Interviewer: The target is a DUF6265 domain-containing protein from Bacteroidota: MKYIWIIFILIAGNSVSTYAQDTVKKGSFKDISFIEGNWKASMPEGRIIEAVWLAPAEDSMLGMMRMMNGKKTDLYEILAYELTEKGLVSLVKHFKPGLLGQEEINNPNQYLFVEAGKNYAIFQNISGDLRILYEKRSMGKFAIARGNQENGKWIFKDLFVFNKE

The starting nanobody, numbered sequentially along its chain, is: QVQLQESGGGLVQAGGSLRLSCAASGSTFSILTMGWYRQAPGKEREFVAGILGERFTNYADSVKGRFTISRDNDTVYLQMNSLKPEDTAVYYCAADKFIDMDDFSGDAYWGQGTQVTVSS

The predicted pose of the binder on its target:
């Protein structure tokens, strides 16, 4: 007879051999490891985006962007990627010069992990109508793309194409 | 809640100029992009120009070189030069919380529109 067995089964629950529940949909920093480093996107008419993503710590990854026209800064972007009970999330705030915040103080833009493959990761906003794709294009090149639903399919268009510096 | 108020529309002869303006008011903290769309009679609404921040601009090919978008905080302007009869449309101001300045989201804010009429 297994009294010891009954106590652990009883309280922990019989169907609770679920260590792997939702792990496929939770994401990890490895799913976006290809964005780490210093990057530049050059766009027509003197538009430049400089970006950096630091190597992840145990529970967070940080990135930032500086968006310029010529030599003058128009916007800063700060990105945090955090492991939560809901999985990996992307948190984004924007600042005008002077670090003048553009979102309400406690309300960053929030994107939840959806899926990843060998060379990509997809996040989705809370309302579910917008996706963000990170896609490795080649050695030292990746893109951030915006996804909208069209006729029941997600269609992605590049926002930024980064080359490693 | 954001409110957008356009002004500056009207009647002008071909080759002339107009300057549109649009002021945003209300909870404008989260506005990242502003822009202009237009809708001619019998046509779909189309992108004209967008601006992220104060200098990060884009234009539809049909207006490039003739129109200039600019922004001062929560007020966006459209300087329209060398106007043609095909520029005749209702022009709508838009503001968005997303960084995509040439494809505004479903949650974007829209003005009521201002008529621009270009006579031959």
């Amino acid at each position: 007879m297994k009294y010891i067995w009954i106590i652990f089964i009883l309280i922990a629950g019989n169907s609770v051999s679920t260590y792997a529940q939702d792990t496929v949909k939770k994401g990890s920093f490895k799913d976006i490891s290809f964005i780490e480093g210093n990057w530049k996107a050059s766009m027509p008419e003197g538009r430049i985006i400089e970006a950096v993503w630091l190597a992840p710590a145990e529970d967070s990854m940080l990135g930032m962007m500086r968006m310029m026209n010529g030599k003058k800064t128009d916007l800063y972007e700060i990105l945090a990627y955090e492991l939560t009970e809901k999985g990996l999330v992307s948190l984004v705030k924007h600042f005008k010069p002077g670090l003048l915040g553009q979102e309400e103080i406690n309300n960053p833009n929030q994107y939840l992990f959806v899926e990843a493959g060998k060379n990509y990761a997809i996040f989705q906003n809370i309302s579910g109508d917008l996706r963000i794709l990170y896609e490795k294009r080649s050695m030292g090149k990746f893109a951030i793309a915006r996804g909208n639903q069209e006729n029941g399919k997600w269609i992605f268009k590049d926002l930024f194409v980064f080359n490693k510096e | 809640q954001v409110q957008l108020q356009e002004s500056g529309g009207g009647l002008v002869q071909a080759g002339g100029s107009l300057r549109l303006s649009c002021a945003a008011s209300g909870s404008t903290f989260s506005i990242l992009t502003m822009g202009w769309y237009r809708q001619a009679p019998g046509k779909e609404r189309e992108f004209v120009a967008g601006i992220l921040g104060e200098r990060f601009t884009n234009y539809a090919d049909s207006v490039k070189g003739r129109f200039t978008i600019s922004r001062d905080n929560d007020t966006v302007y459209l300087q329209m030069n060398s106007l043609k009869p095909e520029d005749t449309a209702v022009y709508y101001c838009a503001a968005d919380k997303f960084i995509d300045m040439d494809d505004f989201s479903g949650d974007a804010y829209w003005g009521q529109g201002t008529q621009v009429t270009v006579s031959s």

Designer: All structures and binding effects here are predicted by computation, not measured in a laboratory.

Interviewer: With p.Phe98Tyr in the nanobody, is binding to the target tightened or loosened?

Designer: Loosened, by the look of the prediction. Phe98 in CDR3 rests against the target's Leu130, Ile132, Arg146 and Leu159. Tyrosine adds a hydroxyl that may suit this largely nonpolar patch poorly, though the mutant has no reliable modelled placement to confirm that. The starting sequence remains the working design.

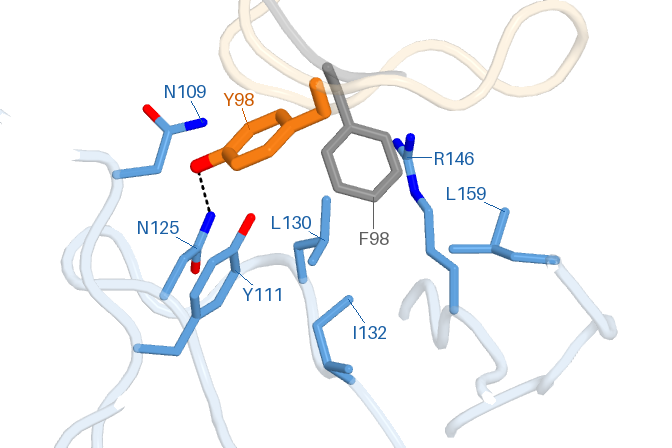
The change p.Phe98Tyr, with the old side chain gray, the new one orange, and target residues including Leu130, Ile132, Arg146 and Leu159 blue. In every panel, a dashed line is a polar contact in that particular model; a bond that most other predictions lack is treated as absent in the text.

Interviewer: In the computational model, does p.Phe29Gly + p.Arg55Phe tighten or loosen the complex?

Designer: It tightens the modelled complex. In CDR1, Phe29 lies against target Glu104, whereas Gly29 only grazes target Gln102. In CDR2, Phe55 gives up arginine's salt bridge to target Asp74 but keeps a backbone hydrogen bond to it, and lies along the target's Asn69, Lys72 and Asp74. The binder's Phe56 also gains contact with target Met67. Neither change can be credited alone, and both enter the working design.

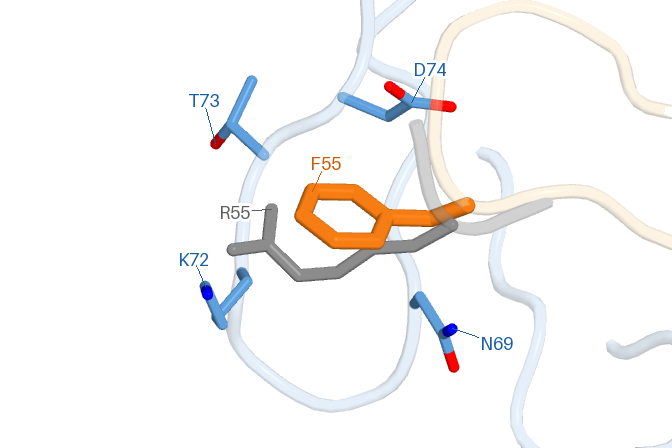
The change p.Arg55Phe beside target Asn69, Lys72, Thr73 and Asp74.

Interviewer: Which direction does binding move with p.Gly53Asn?

Designer: Downward, in the prediction. Gly53 in CDR2 just brushes target Asp74, and the mutant cannot be placed with confidence. The loop may struggle to accommodate a side chain in this version of the binder, but the contacts do not settle it. Gly53 stays.

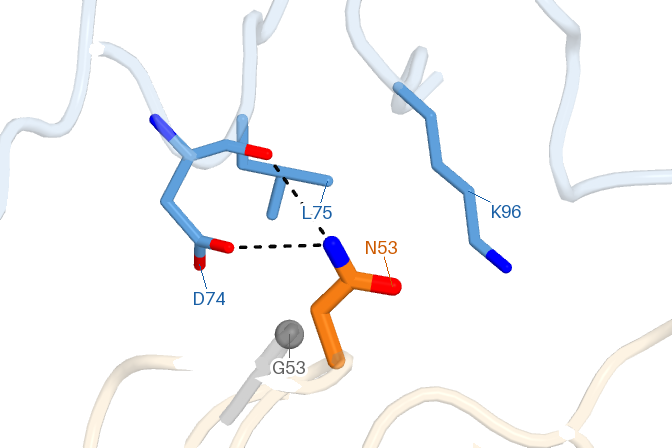
The change p.Gly53Asn with target Asp74, Leu75 and Lys96.

Interviewer: Should I expect p.Phe55Lys + p.Phe98Gly to leave binding intact, or change it?

Designer: Expect it to change, much for the worse. The binder loses the ring beside target Lys72 and Asp74 and the ring against target Leu130 and Ile132, and no dependable bound arrangement emerges. Glycine probably leaves the nonpolar patch uncovered, while lysine might be repelled by Lys72. Their effects cannot be separated, and neither is kept.

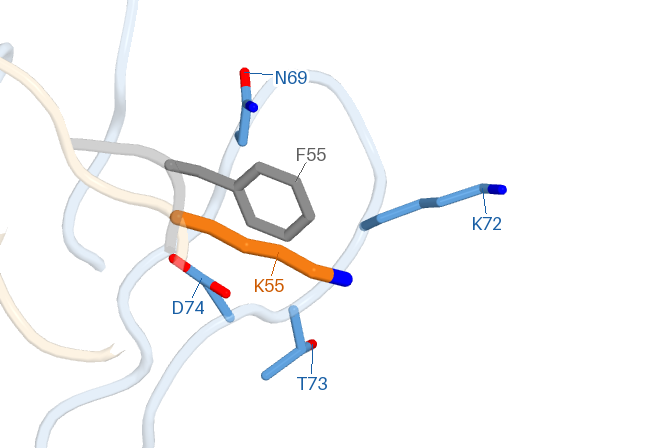
The change p.Phe55Lys near target Asn69, Lys72 and Asp74.

Interviewer: Does p.Phe98Tyr sacrifice binding strength now that Gly29 and Phe55 are present?

Designer: Yes, predicted strength is sacrificed. Phenylalanine's contacts with the target's Leu130, Ile132, Arg146 and Leu159 again give way to an uncertain placement. The changes in the other loops do not appear to make the hydroxyl acceptable, so Phe98 stays.

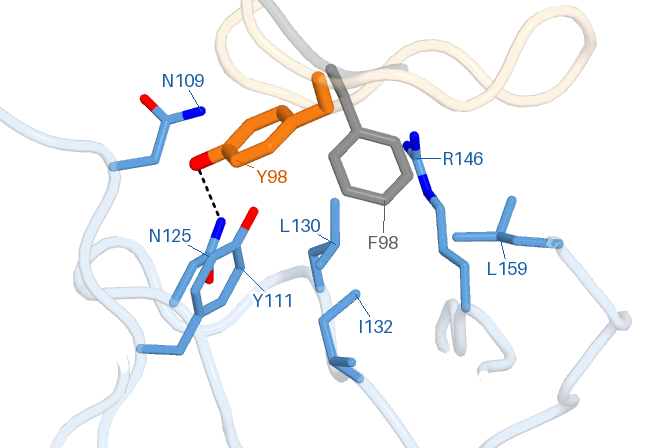
The change p.Phe98Tyr among target Tyr111, Leu130, Ile132 and Leu159.

Interviewer: With p.Leu32Tyr + p.Phe56Tyr, is binding tightened or loosened?

Designer: Greatly loosened, judging by the prediction. Leu32 in CDR1 sits against target His94 and Gln102, while Phe56 in CDR2 nestles among the target's Arg47, Ile49, Met67, Met68 and Asp74. Tyrosine makes each position larger and more polar, which could disturb a close fit. With no trustworthy structure for the mutant, I cannot tell which matters more. Both are dropped.

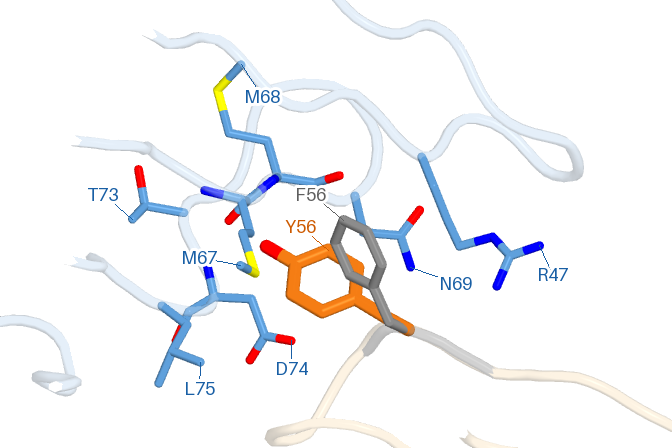
The change p.Phe56Tyr, laid onto the earlier design's pose, with target Arg47, Met67, Met68 and Asp74.

Interviewer: In the model, does p.Ser30Gly tighten or loosen the complex?

Designer: It tightens the modelled complex. Serine and glycine make the same backbone-to-backbone hydrogen bond from CDR1 to target Gln102, so the differences lie elsewhere. The binder's Glu54 gains a salt bridge to target Lys96, its Phe56 reaches target Asn69, and its Lys97 gains a backbone hydrogen bond to target Asn109. Meanwhile, its Phe55 stops resting against Asn69, and its Thr57 loses a backbone hydrogen bond to target Arg47. Glycine's flexibility may let the loops settle differently. Gly30 joins the working design.

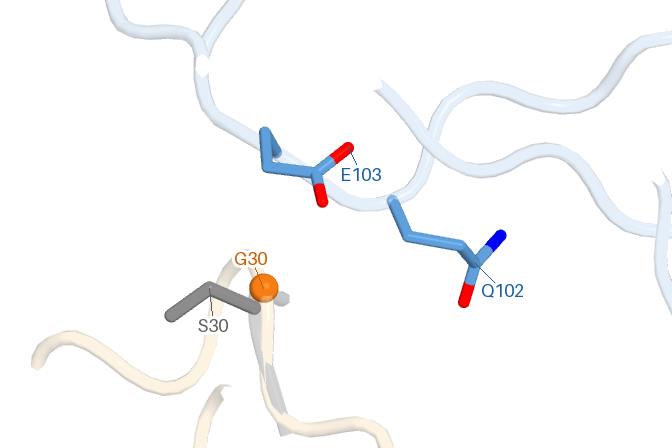
The change p.Ser30Gly beside target Gln102 and Glu103.

Interviewer: Which direction does binding move with p.Gly53Leu + p.Glu54Leu?

Designer: Sharply downward, as computed. The binder's Glu54 has a backbone hydrogen bond to target Asp74 and the salt bridge to target Lys96, while Gly53 only skims Asp74. The mutant finds no convincing position. Leucine cannot form a salt bridge, and two greasy side chains probably suit this charged area badly. Neither is carried forward.

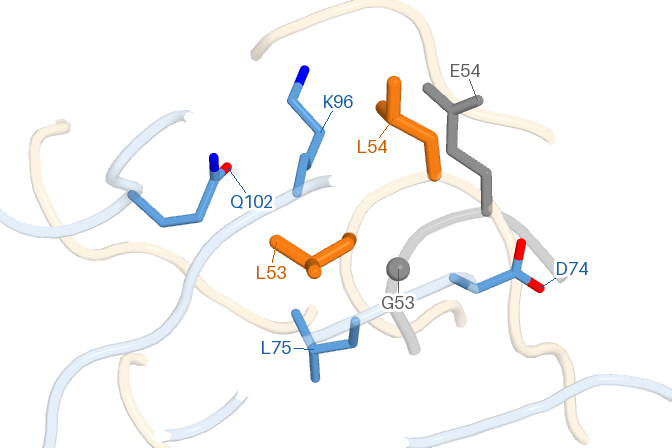
The changes p.Gly53Leu + p.Glu54Leu with target Asp74, Leu75, Lys96 and Gln102.

Interviewer: With Gly30 in place, should I expect p.Phe98Tyr to leave binding intact, or change it?

Designer: Expect a change for the worse. This time the new contacts can be read. Tyr98 keeps target Leu130, meets target Tyr111 and hydrogen-bonds to target Asn125, but loses phenylalanine's contacts with Ile132, Arg146 and Leu159. The ring seems to shift to satisfy its hydroxyl at the cost of packing. Gains elsewhere, including a salt bridge from binder Asp102 to target Lys157, apparently do not compensate. Phe98 stays.

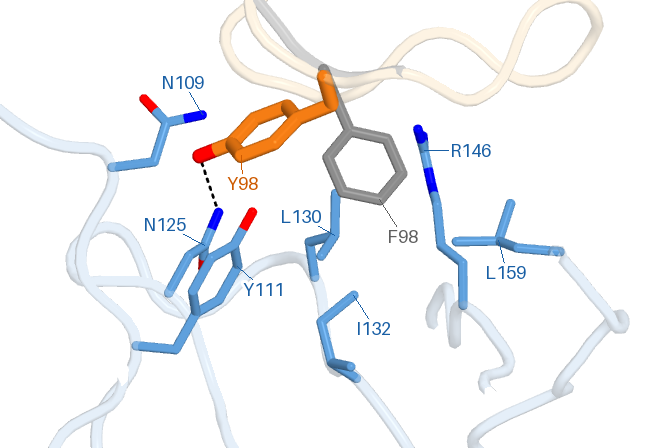
The change p.Phe98Tyr with target Tyr111, Asn125, Leu130 and Ile132.

Interviewer: Does p.Gly29Lys + p.Phe55Arg sacrifice binding strength?

Designer: No, predicted strength is roughly preserved. Lys29 reaches target Glu104, where glycine only grazes target Gln102 and Glu103. Arg55 loses phenylalanine's contact with target Lys72, but forms a salt bridge with target Asp74 and a hydrogen bond to the backbone of target Thr73. Polar contacts may be standing in for aromatic packing, or the two changes may offset each other. The working design is unchanged.

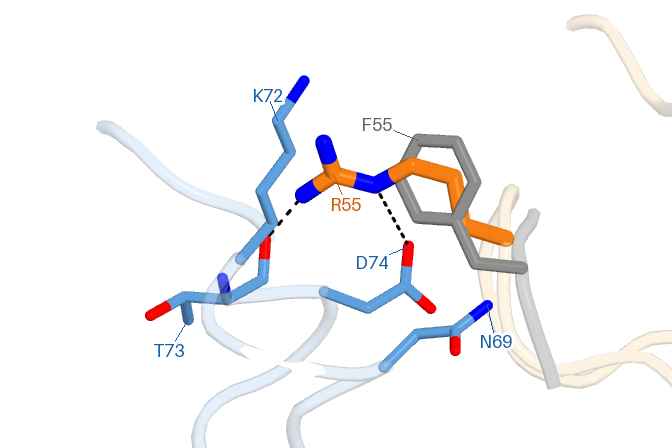
The change p.Phe55Arg beside target Asn69, Lys72, Thr73 and Asp74.

Interviewer: With p.Met101Trp, is binding tightened or loosened?

Designer: Seemingly neither, in the prediction. Met101 in CDR3 leans on target Arg47, while tryptophan leans on target Met43 instead. Among other shifts, binder Thr57 regains its backbone hydrogen bond to Arg47, and target Lys96 trades its salt bridge with binder Glu54 for a hydrogen bond with binder Asn73. The exchanges appear to balance, and Met101 is retained.

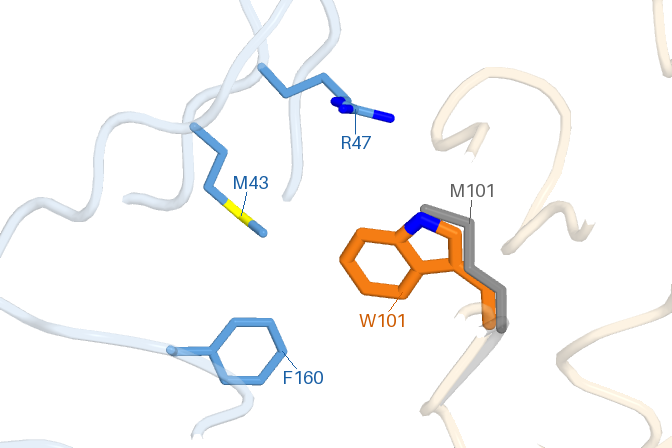
The change p.Met101Trp near target Met43, Arg47 and Phe160.

Interviewer: In the computational model, does p.Phe56Lys tighten or loosen the complex?

Designer: It loosens the modelled complex severely. Phe56 is surrounded by the target's Arg47, Ile49, Met67, Met68 and Asn69, and with lysine no credible docking remains. The likely cost is losing a broad hydrophobic ring while bringing positive charge near Arg47. As this change comes alone, it points directly to the importance of Phe56, which stays.

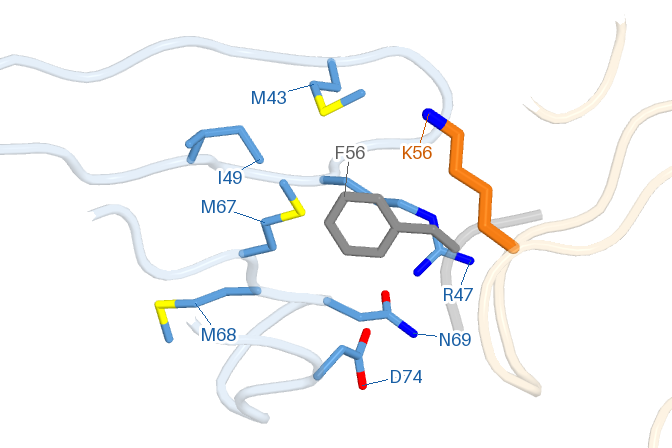
The change p.Phe56Lys among target Arg47, Ile49, Met67 and Met68.

Interviewer: Which direction does binding move with p.Leu32Tyr + p.Ile99Met?

Designer: Far downward, by the prediction. Leu32 touches target His94 and Gln102, and Ile99 in CDR3 touches target His94 and Phe160. Reshaping both may spoil the fit around that histidine, though the mutant's placement is too uncertain to show it. Both mutants containing Tyr32 fare badly, which casts suspicion on it without isolating it. Neither change is kept.

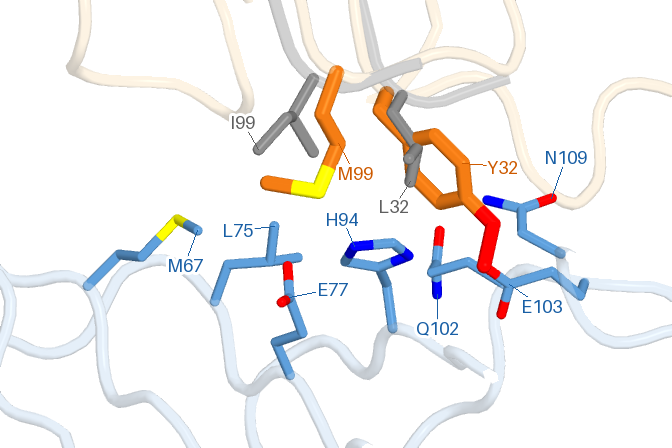
The changes p.Leu32Tyr + p.Ile99Met with target Met67, Leu75, His94 and Gln102.

Interviewer: Should I expect p.Gly53Asn, on the present working design, to leave binding intact, or change it?

Designer: Expect it to change, much for the better. Where glycine hardly reaches target Asp74, Asn53 lies against both Asp74 and target Lys96. It hydrogen-bonds to Asp74 through its own backbone, and its side chain bonds to that residue's backbone. Binder Leu52 gains target Met67, and binder Asn58 gains target Glu45 and Arg47. The binder loses the Glu54 salt bridge, the Phe56 contact with target Asn69 and the Ile99 contact with target His94.

The same change lowers predicted binding in the earlier mutant, which differs only in having Ser30. Gly30 may therefore permit a seating in which asparagine can make these bonds. Asn53 enters the working design.

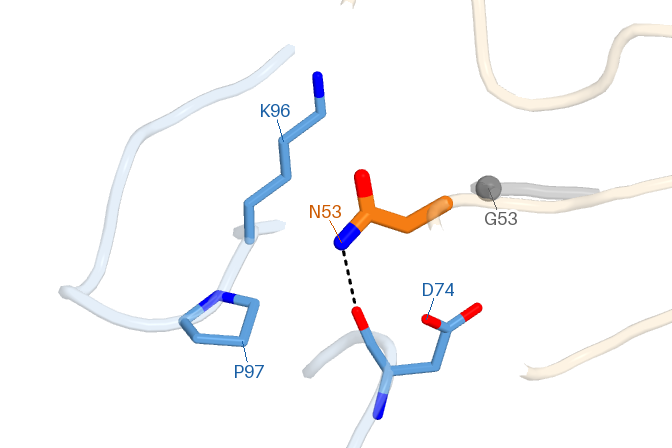
The change p.Gly53Asn beside target Asp74, Lys96 and Pro97.

Interviewer: Does p.Gly29Tyr + p.Gly30Pro sacrifice binding strength?

Designer: Yes, a great deal of predicted strength is sacrificed. Gly29 lightly brushes target Gln102, and Gly30 hydrogen-bonds to its backbone. The mutant has no well-defined position on the target. Proline stiffens the loop and lacks a backbone amide hydrogen, so it could disrupt that bond, but the bulky tyrosine may contribute too. Both glycines stay.

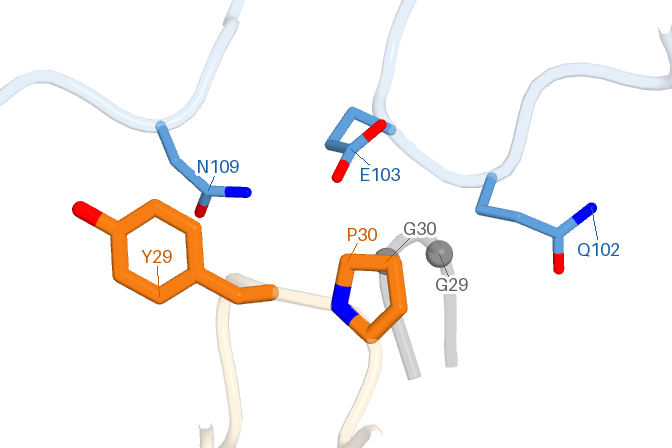
The changes p.Gly29Tyr + p.Gly30Pro near target Gln102, Glu103 and Asn109.

Interviewer: Which design comes out best overall?

Designer: The one carrying p.Phe29Gly + p.Ser30Gly + p.Gly53Asn + p.Arg55Phe. It is predicted to bind far better than the start, with a confidently modelled interface. Its sequence is: QVQLQESGGGLVQAGGSLRLSCAASGSTGGILTMGWYRQAPGKEREFVAGILNEFFTNYADSVKGRFTISRDNDTVYLQMNSLKPEDTAVYYCAADKFIDMDDFSGDAYWGQGTQVTVSS

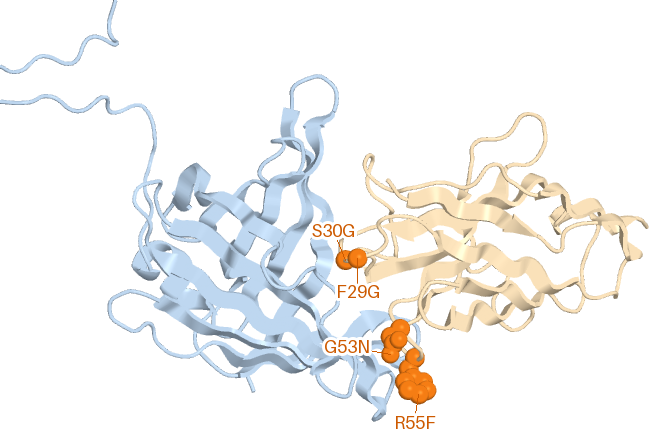
The whole final complex, with the target pale blue, the binder pale orange and the side chains that differ from the start as orange spheres.

Interviewer: What does this target want from a binder?

Designer: The predictions favor two phenylalanine anchors: binder Phe56 against the target's Ile49, Met67 and Met68, and binder Phe98 against its Leu130, Ile132 and Leu159. The binder's Leu32, Leu52 and Ile99 add aliphatic packing, and its Asp100 and Asp102 pair with target Arg146 and Arg47 respectively, although no mutant isolates those contributions.

Around target Asp74, they favor CDR2 backbone hydrogen bonds reinforced by Asn53, provided position 30 is glycine rather than serine. Position 55 appears to accept phenylalanine or arginine, and position 101 methionine or tryptophan.

They disfavor tyrosine at 98 and lysine at 56. On the weaker evidence of paired changes, they also discourage glycine at 98, tyrosine at 32, leucines at 53 and 54, and proline at 30. Overall, the predictions favor nonpolar rings on the hydrophobic patches, polar partners near target Asp74 and Lys96, and a small, flexible stretch of CDR1 beside target Gln102.